The target is an RNA-binding S4 domain-containing protein from a Saprospiraceae bacterium, possibly just one domain of it. The site spans helices, strands and loops, mixing hydrophobic and charged side chains. The binder is a nanobody, numbered sequentially rather than by an antibody scheme.

Target sequence: MTSNKLRIDKWLWCVRIFKSRSIAAEYCRKGRVQCGDQELKPSSQIENGMVITVRKDSIRYSYRICSLPAQRLSATLAKDCFENLTPQEELNRLHEKQTSHFYRSDGIRPTKKERRELEEFLEDF

Starting nanobody: EVQLVESGGGLVQTGGSLRLSCTASGSDFIFDAMGWYRQVPGTQYELVAGIADGGIAKYEDSVKGRFTISRDNAKNTLYLQMNSLKPEDTGMYYCAGIVLAIGLDSWGQGTQVTVSS

Here is the predicted structure of the unmutated complex.
């Protein structure tokens, strides 16, 4: 059986990692999208099981490719197309940087449960 | 770095209206959902309204019919129209957004809404 393949720039857009295909292609051209040590060009073909990294603002996001949709998906369906392998340590540093200028009126940070309410709302789509 | 900046808060009398705005900057990622949280000091954060990328909205029961959330993706701006305000609506209002692709929830600095009797 011939394996299904898709261009990386289209995949990144279809699964909602980037808001446009042209932005996805630009990240590829800048060497910010890789498979292992290999930089991927916008036209590079990818397939299920591959692990790719996307670099933005000193954070390396890692994804295992799980499916190759033919068109841009809703958020819920797109979430099933990849497994987020980004180390939690990286995500924690990003969140701490984002909240370092954020201050609550009573000094209490939002809990993980409070933050997840918005994500749980997406489960209805 | 993703930044959310709120504006439009203020002091208003009971029955009045305010429109909150939130502009997102610094993101090539898409927000899959955005929402408004509020906090009265000494209490938990409460999700007041949320809107998915696609325009479907959900509201906390106490604000249904009075508040309207909307989103302009072209301007990366989220709005909350608040009508028929009550003293119970007093609090700090925060814009929040999630980017599922990176597991990020982002929050703004907040804008104060005070409703006097």
């Amino acid at each position: 059986m011939t394996s299904n393949k898709l261009r990386i720039d289209k995949w990144l857009w279809c699964v909602r990692i980037f808001k446009s295909r042209s932005i996805a292609a630009e990240y590829c051209r800048k060497g910010r999208v890789q498979c292992g040590d290999q930089e991927l060009k916008p036209s590079s073909q990818i397939e299920n099981g591959m692990v790719i990294t996307v670099r933005k603002d000193s954070i390396r996001y890692s994804y295992r490719i799980c499916s190759l949709p033919a068109q841009r998906l809703s958020a819920t369906l797109a979430k099933d197309c990849f497994e987020n392998l980004t180390p939690q340590e990286e995500l924690n540093r990003l969140h701490e940087k984002q909240t370092s200028h954020f201050y609550r009126s009573d000094g209490i940070r939002p809990t993980k449960k409070e933050r997840r309410e918005l994500e749980e709302f997406l489960e209805d789509f | 770095e993703v930044q959310l900046v709120e504006s439009g808060g203020g002091l208003v009398q009971t029955g009045g209206s305010l429109r909150l705005s939130c502009t997102a900057s610094g993101s090539d990622f898409i927000f899959d959902a955005m929402g408004w949280y509020r906090q009265v000091p000494g209490t938990q954060y409460e999700l007041v309204a949320g809107i998915a990328d696609g325009g479907i909205a959900k509201y906390e029961d106490s604000v249904k019919g009075r508040f309207t959330i909307s989103r302009d993706n072209a301007k990366n701006t989220l709005y909350l129209q608040m009508n028929s305000l009550k003293p119970e609506d007093t609090g700090m209002y925060y814009c929040a957004g999630i980017v599922l692709a990176i597991g990020l929830d982002s929050w703004g600095q907040g804008t104060q809404v005070t409703v006097s009797s």

All structures and binding changes here are a model's predictions, not measurements. Each variant is built on and compared with the baseline, the best design so far.

## Aspartate at 97

The binder's Gly97, in CDR3, grazes the target's Leu118. What happens with aspartate in its place?

Binding is predicted to weaken, and the model cannot place the variant reliably. A charge beside this hydrophobic residue is probably costly.

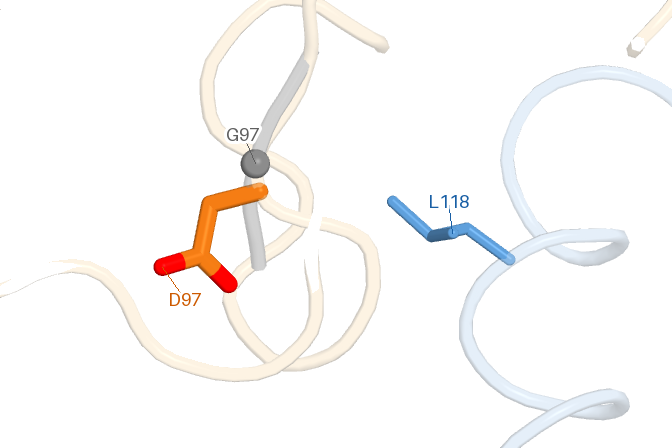
Aspartate in place of Gly97, overlaid on the baseline pose near target Leu118, with the old residue gray, the new orange and the target blue. Here and below, any dashes link polar atoms that lie close in one sampled model; some don't hold up in repeat predictions, and the text doesn't count them.

## Tyrosine at 97

Would tyrosine in place of Gly97 make more of that faint contact with target Leu118?

This variant also scores below the baseline, with no dependable pose. Since a charge and a ring both fare poorly, space may be limited here.

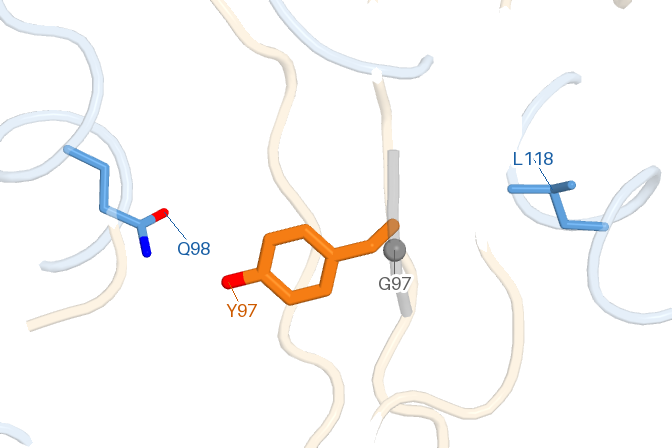
Tyrosine in place of Gly97, with target Gln98 and Leu118.

## Positions 56, 97 and 105

The binder's Ile56 rests on target Phe125, and its Asp105 forms a salt bridge with target Arg115. What about valine in place of Ile56, serine in place of Gly97 and tryptophan in place of Asp105?

Predicted binding is about unchanged, so the starting design stays. Val56 still meets Phe125, and Ser97 makes no lasting contact. Trp105 gives up the salt bridge but lies against the target's Arg115, Leu118 and Glu119, hydrogen-bonding to the last. Hydrogen bonds elsewhere come and go, so gains and losses may cancel.

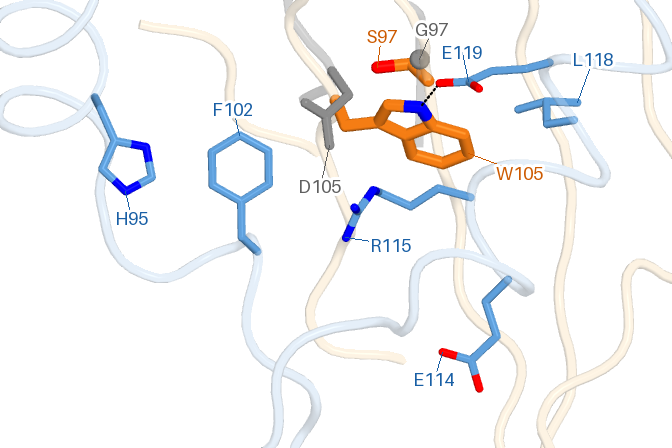
Tryptophan in place of Asp105 and serine in place of Gly97, near target Arg115, Leu118 and Glu119.

## Proline at 53

In CDR2, Asp53 forms a salt bridge with the target's Arg16. Can proline stand in for it?

The variant is less likely to bind, by the model, and its placement is uncertain. Proline removes the charge and constrains the backbone, and either could matter.

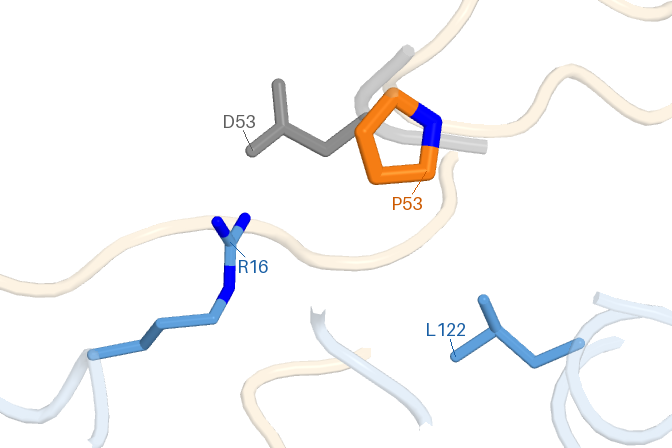
Proline in place of Asp53, with target Arg16 and Leu122.

## Leucine at 30

Ile30, in CDR1, lies against the target's Arg16 and Lys19. Does leucine in its place matter?

It scores level with the baseline and is not kept. Leucine touches the same residues, suggesting that either shape suits their long side chains.

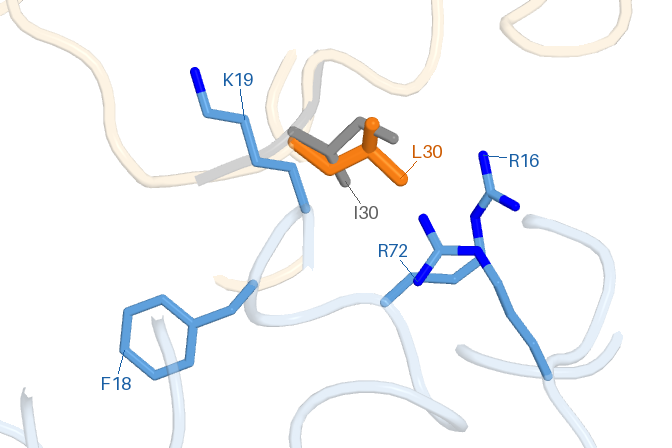
Leucine in place of Ile30, near target Arg16 and Lys19.

## Positions 50, 51 and 101

The binder's Gly50 and Ile51 skim target Phe121, and Gly50 also skims Leu118. Its Ala101 touches target Ile17 and hydrogen-bonds through its backbone to Tyr63 and Asn84. How do aspartate in place of Gly50, leucine in place of Ile51 and serine in place of Ala101 fare?

Together they are computed to be unfavorable, leaving no trustworthy pose. Added polarity beside hydrophobic residues may contribute, but no substitution is isolated.

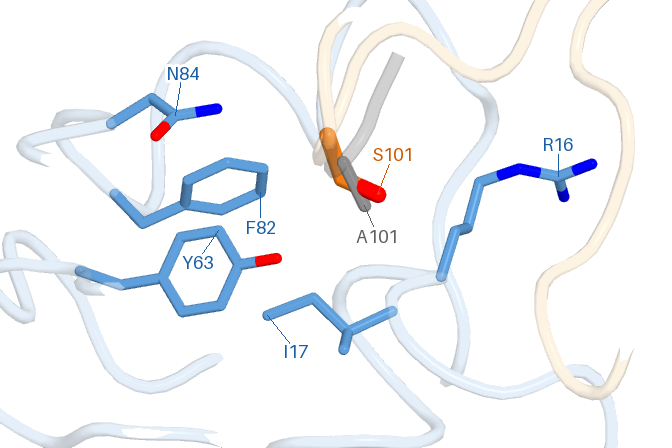
Serine in place of Ala101, near target Ile17, Tyr63 and Asn84.

## Isoleucine at 35

The binder's Gly35 only brushes target Leu118. What does isoleucine in its place do?

It brings a predicted loss, with no settled pose. Although its chemistry suits leucine, the branched side chain may lack room.

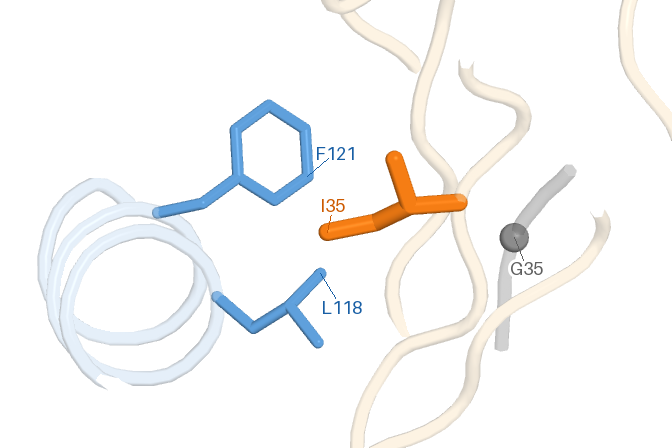
Isoleucine in place of Gly35, with target Leu118 and Phe121.

## Positions 33, 34 and 104

The binder's Ala33 contacts target Leu118 and Leu122, its Met34 grazes Leu118, and its Leu104 meets target Leu94. What follows from methionine in place of Ala33, leucine in place of Met34 and glutamine in place of Leu104?

The set is predicted to weaken binding and cannot be docked reliably. Crowding at 33 or lost hydrophobic contact at 104 could be responsible.

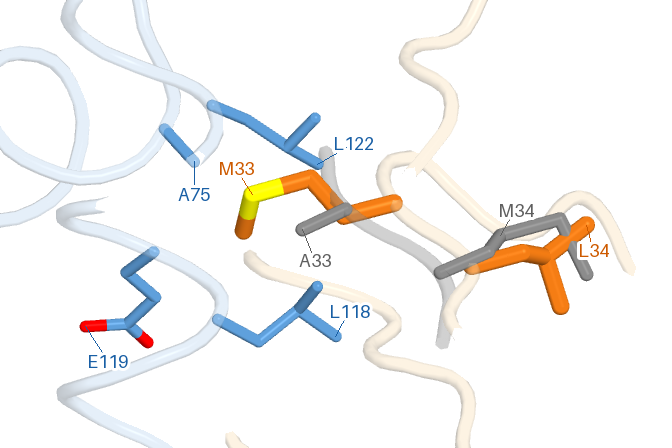
Methionine in place of Ala33 and leucine in place of Met34, near target Leu118 and Leu122.

## Asparagine at 53

Asparagine in place of Asp53 keeps the shape that faces target Arg16. Is shape enough?

The variant scores below the baseline, its pose uncertain. This points to the negative charge as the useful feature.

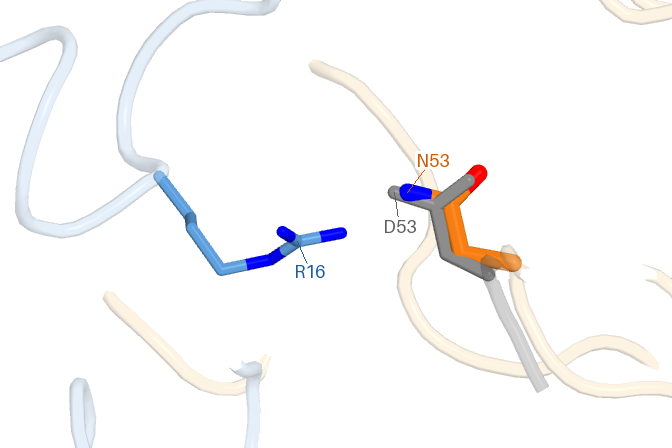
Asparagine in place of Asp53, with target Arg16.

## Glycine at 28

In CDR1, Asp28 touches the target's Phe18, Ile23, Tyr27 and Lys56, hydrogen-bonding to Tyr27 and, backbone to backbone, to Lys19. What if glycine takes its place?

The result is a predicted loss without a reliable pose. Glycine presumably forfeits the side-chain contacts and loosens the loop.

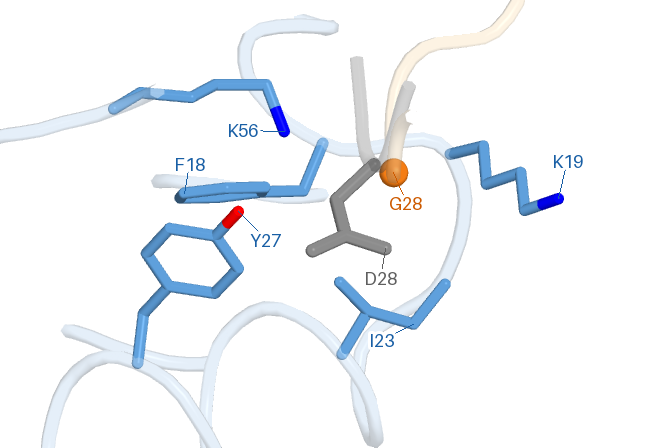
Glycine in place of Asp28, near target Lys19, Ile23 and Tyr27.

## Leucine at 53

Could leucine in place of Asp53 trade the salt bridge for hydrophobic contact with target Arg16?

The substitution is computed to be unfavorable, and no clear pose emerges. Proline, asparagine and leucine all lack the charge, the simplest explanation for their shared outcome.

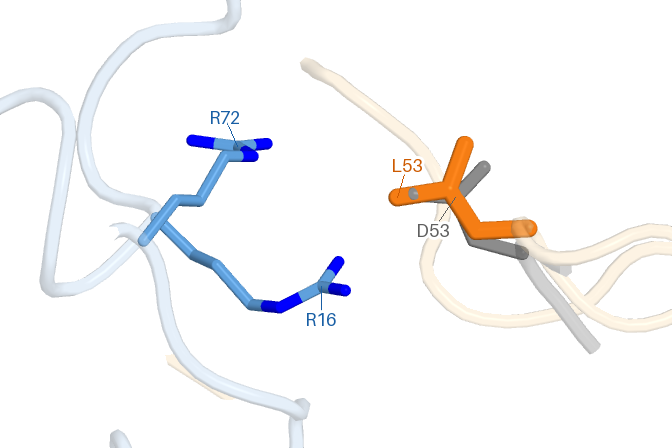
Leucine in place of Asp53, with target Arg16 and Arg72.

## Positions 96, 100 and 101

In CDR3, Ala96 skims target Leu118, Leu100 lies against target Glu119 and Leu122, and Ala101 sits by target Ile17. What about valine in place of Ala96, aspartate in place of Leu100 and leucine in place of Ala101?

By the model, this variant is less likely to bind and hard to position. Asp100 might repel Glu119, or the larger residues might crowd their neighbors.

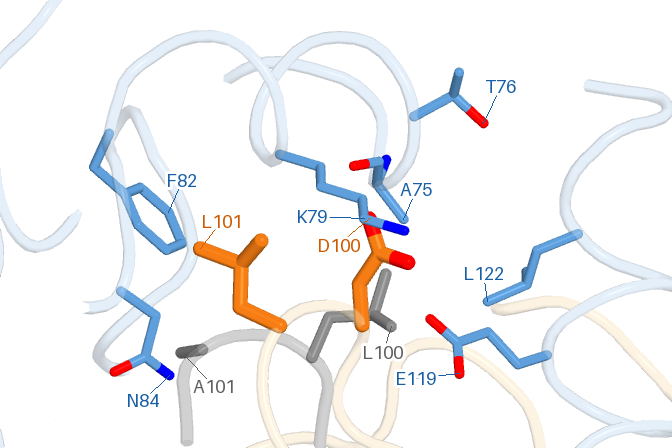
Leucine in place of Ala101 and aspartate in place of Leu100, overlaid on the baseline pose near target Phe82, Asn84, Glu119 and Leu122.

## Valine at 101

What does valine in place of Ala101 do alone, beside the target's Ile17, Tyr63 and Asn84?

It is predicted to weaken binding, again with an unreliable pose. Extra bulk may disturb the backbone hydrogen bonds, which would also fit the combinations containing serine and leucine.

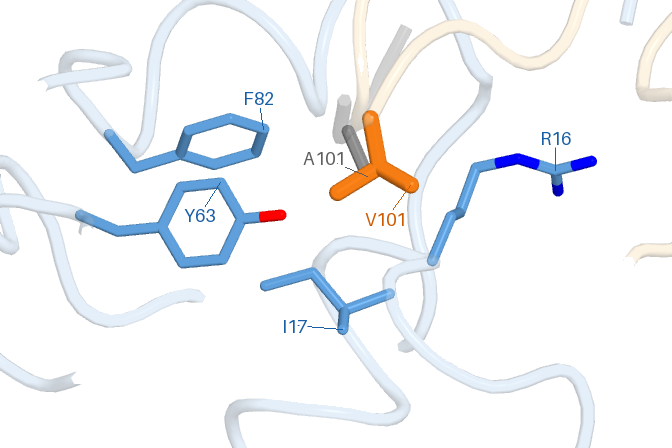
Valine in place of Ala101, near target Ile17, Tyr63 and Phe82.

## Serine at 28

Can serine in place of Asp28 cover for its hydrogen bond to target Tyr27?

The variant scores below the baseline and has no convincing pose. Like glycine, serine probably lacks the reach or charge this spot favors.

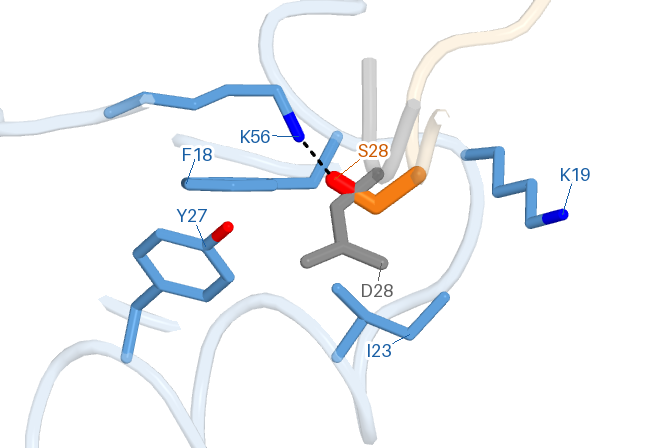
Serine in place of Asp28, near target Lys19, Tyr27 and Lys56.

## Glycine at 56

Ile56, in CDR2, rests on target Phe125. What comes of glycine in its place?

This is a predicted gain and becomes the baseline. Gly56 only brushes the target's Phe121 and Phe125, while the binder's Gly108 gains a backbone hydrogen bond to target His101. The local contacts do not explain the gain, though the nanobody may settle differently without the bulk.

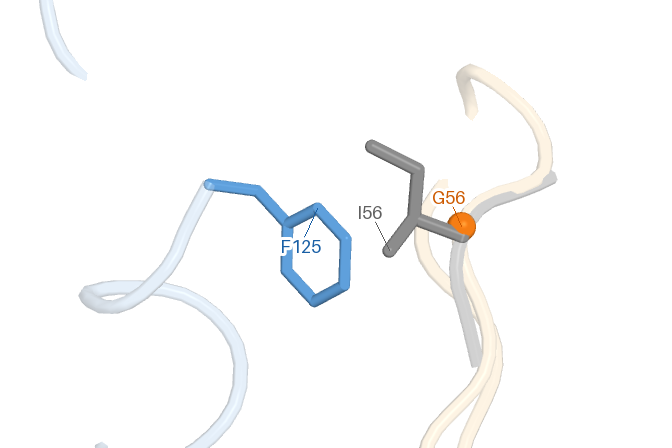
Glycine in place of Ile56, with target Phe125.

## Leucine at 102

Ile102, in CDR3, leans on target Tyr61. How does leucine in its place compare?

It is predicted to strengthen binding greatly and is carried forward. Leu102 contacts both Lys56 and Tyr61 of the target and adds a backbone hydrogen bond to Tyr61. The binder's Ala101 now reaches target Phe82, and its Tyr37 and Leu47 engage target Glu117, although Ile30 loses target Arg16. Branching farther from the backbone probably lets the loop approach the target's strands more closely.

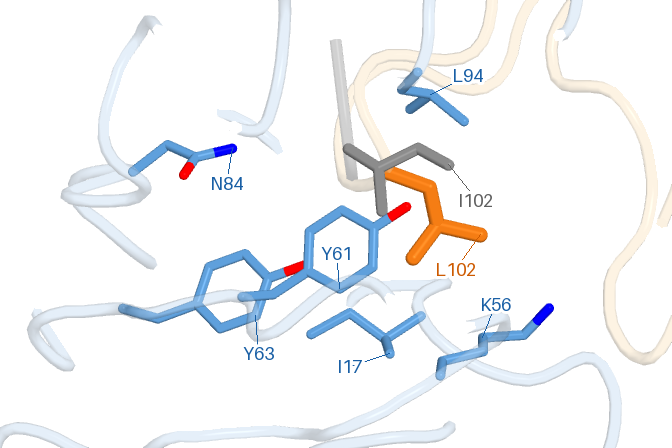
Leucine in place of Ile102, near target Lys56, Tyr61 and Tyr63.

## Positions 103, 105 and 106

In CDR3, Gly103 grazes target Leu94, Asp105 pairs with target Arg115, and Ser106 starts out hydrogen-bonded to target Gln98. What about asparagine in place of Gly103, glutamate in place of Asp105 and alanine in place of Ser106?

The combination is computed to be favorable and is kept. Asn103 hydrogen-bonds to target Asn84 and touches Leu91. Glu105 retains the salt bridge and bonds through its backbone to Gln98, while Ala106 has no stable contact and the binder's Leu104 leaves Leu94. The new polar links may outweigh the losses, but no single substitution can be credited.

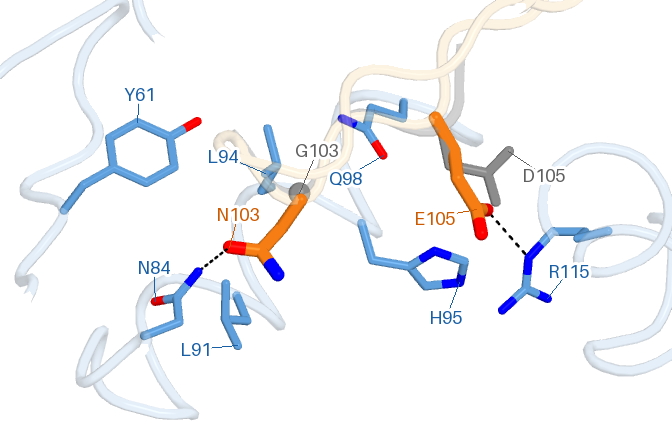
Glutamate in place of Asp105 and asparagine in place of Gly103, near target Asn84, Leu91, Gln98 and Arg115.

## What the predictions favor

The best design carries Gly56, Leu102, Asn103, Glu105 and Ala106. It scores far above the start, with a confidently modelled interface.

Final nanobody: EVQLVESGGGLVQTGGSLRLSCTASGSDFIFDAMGWYRQVPGTQYELVAGIADGGGAKYEDSVKGRFTISRDNAKNTLYLQMNSLKPEDTGMYYCAGIVLALNLEAWGQGTQVTVSS

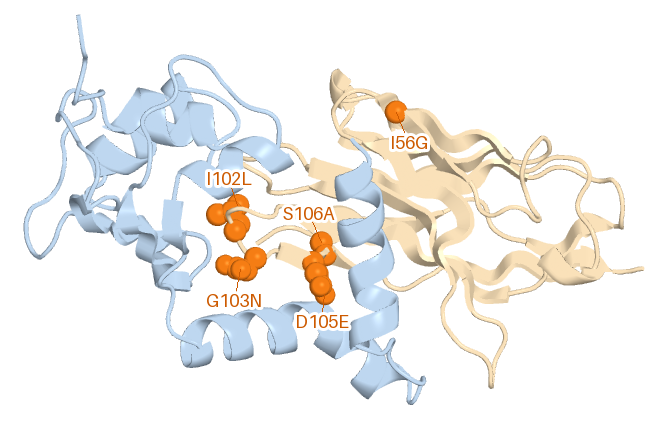
The final complex, with the target pale blue, the binder pale orange and changed side chains as orange spheres.

The predictions favor aspartate at binder position 53, facing target Arg16, and at 28, facing target Tyr27. Against the target's strands, they favor alanine at 101 and leucine at 102, both making backbone hydrogen bonds. Asn103, Glu105 and Ala106 are supported only as a group.

Around target Leu118, Phe121 and Leu122, the modelled interface relies on the binder's Ala33, Tyr37, Leu47, Ile98 and Leu100, with framework Tyr45 and Trp107 covering target Pro110. Glycine is favored at binder positions 35 and 56, and a small residue at 97. The changes to avoid, by the model, are removing the charge at 28 or 53, adding bulk at 35 or 101, and putting an acid or a large ring at 97.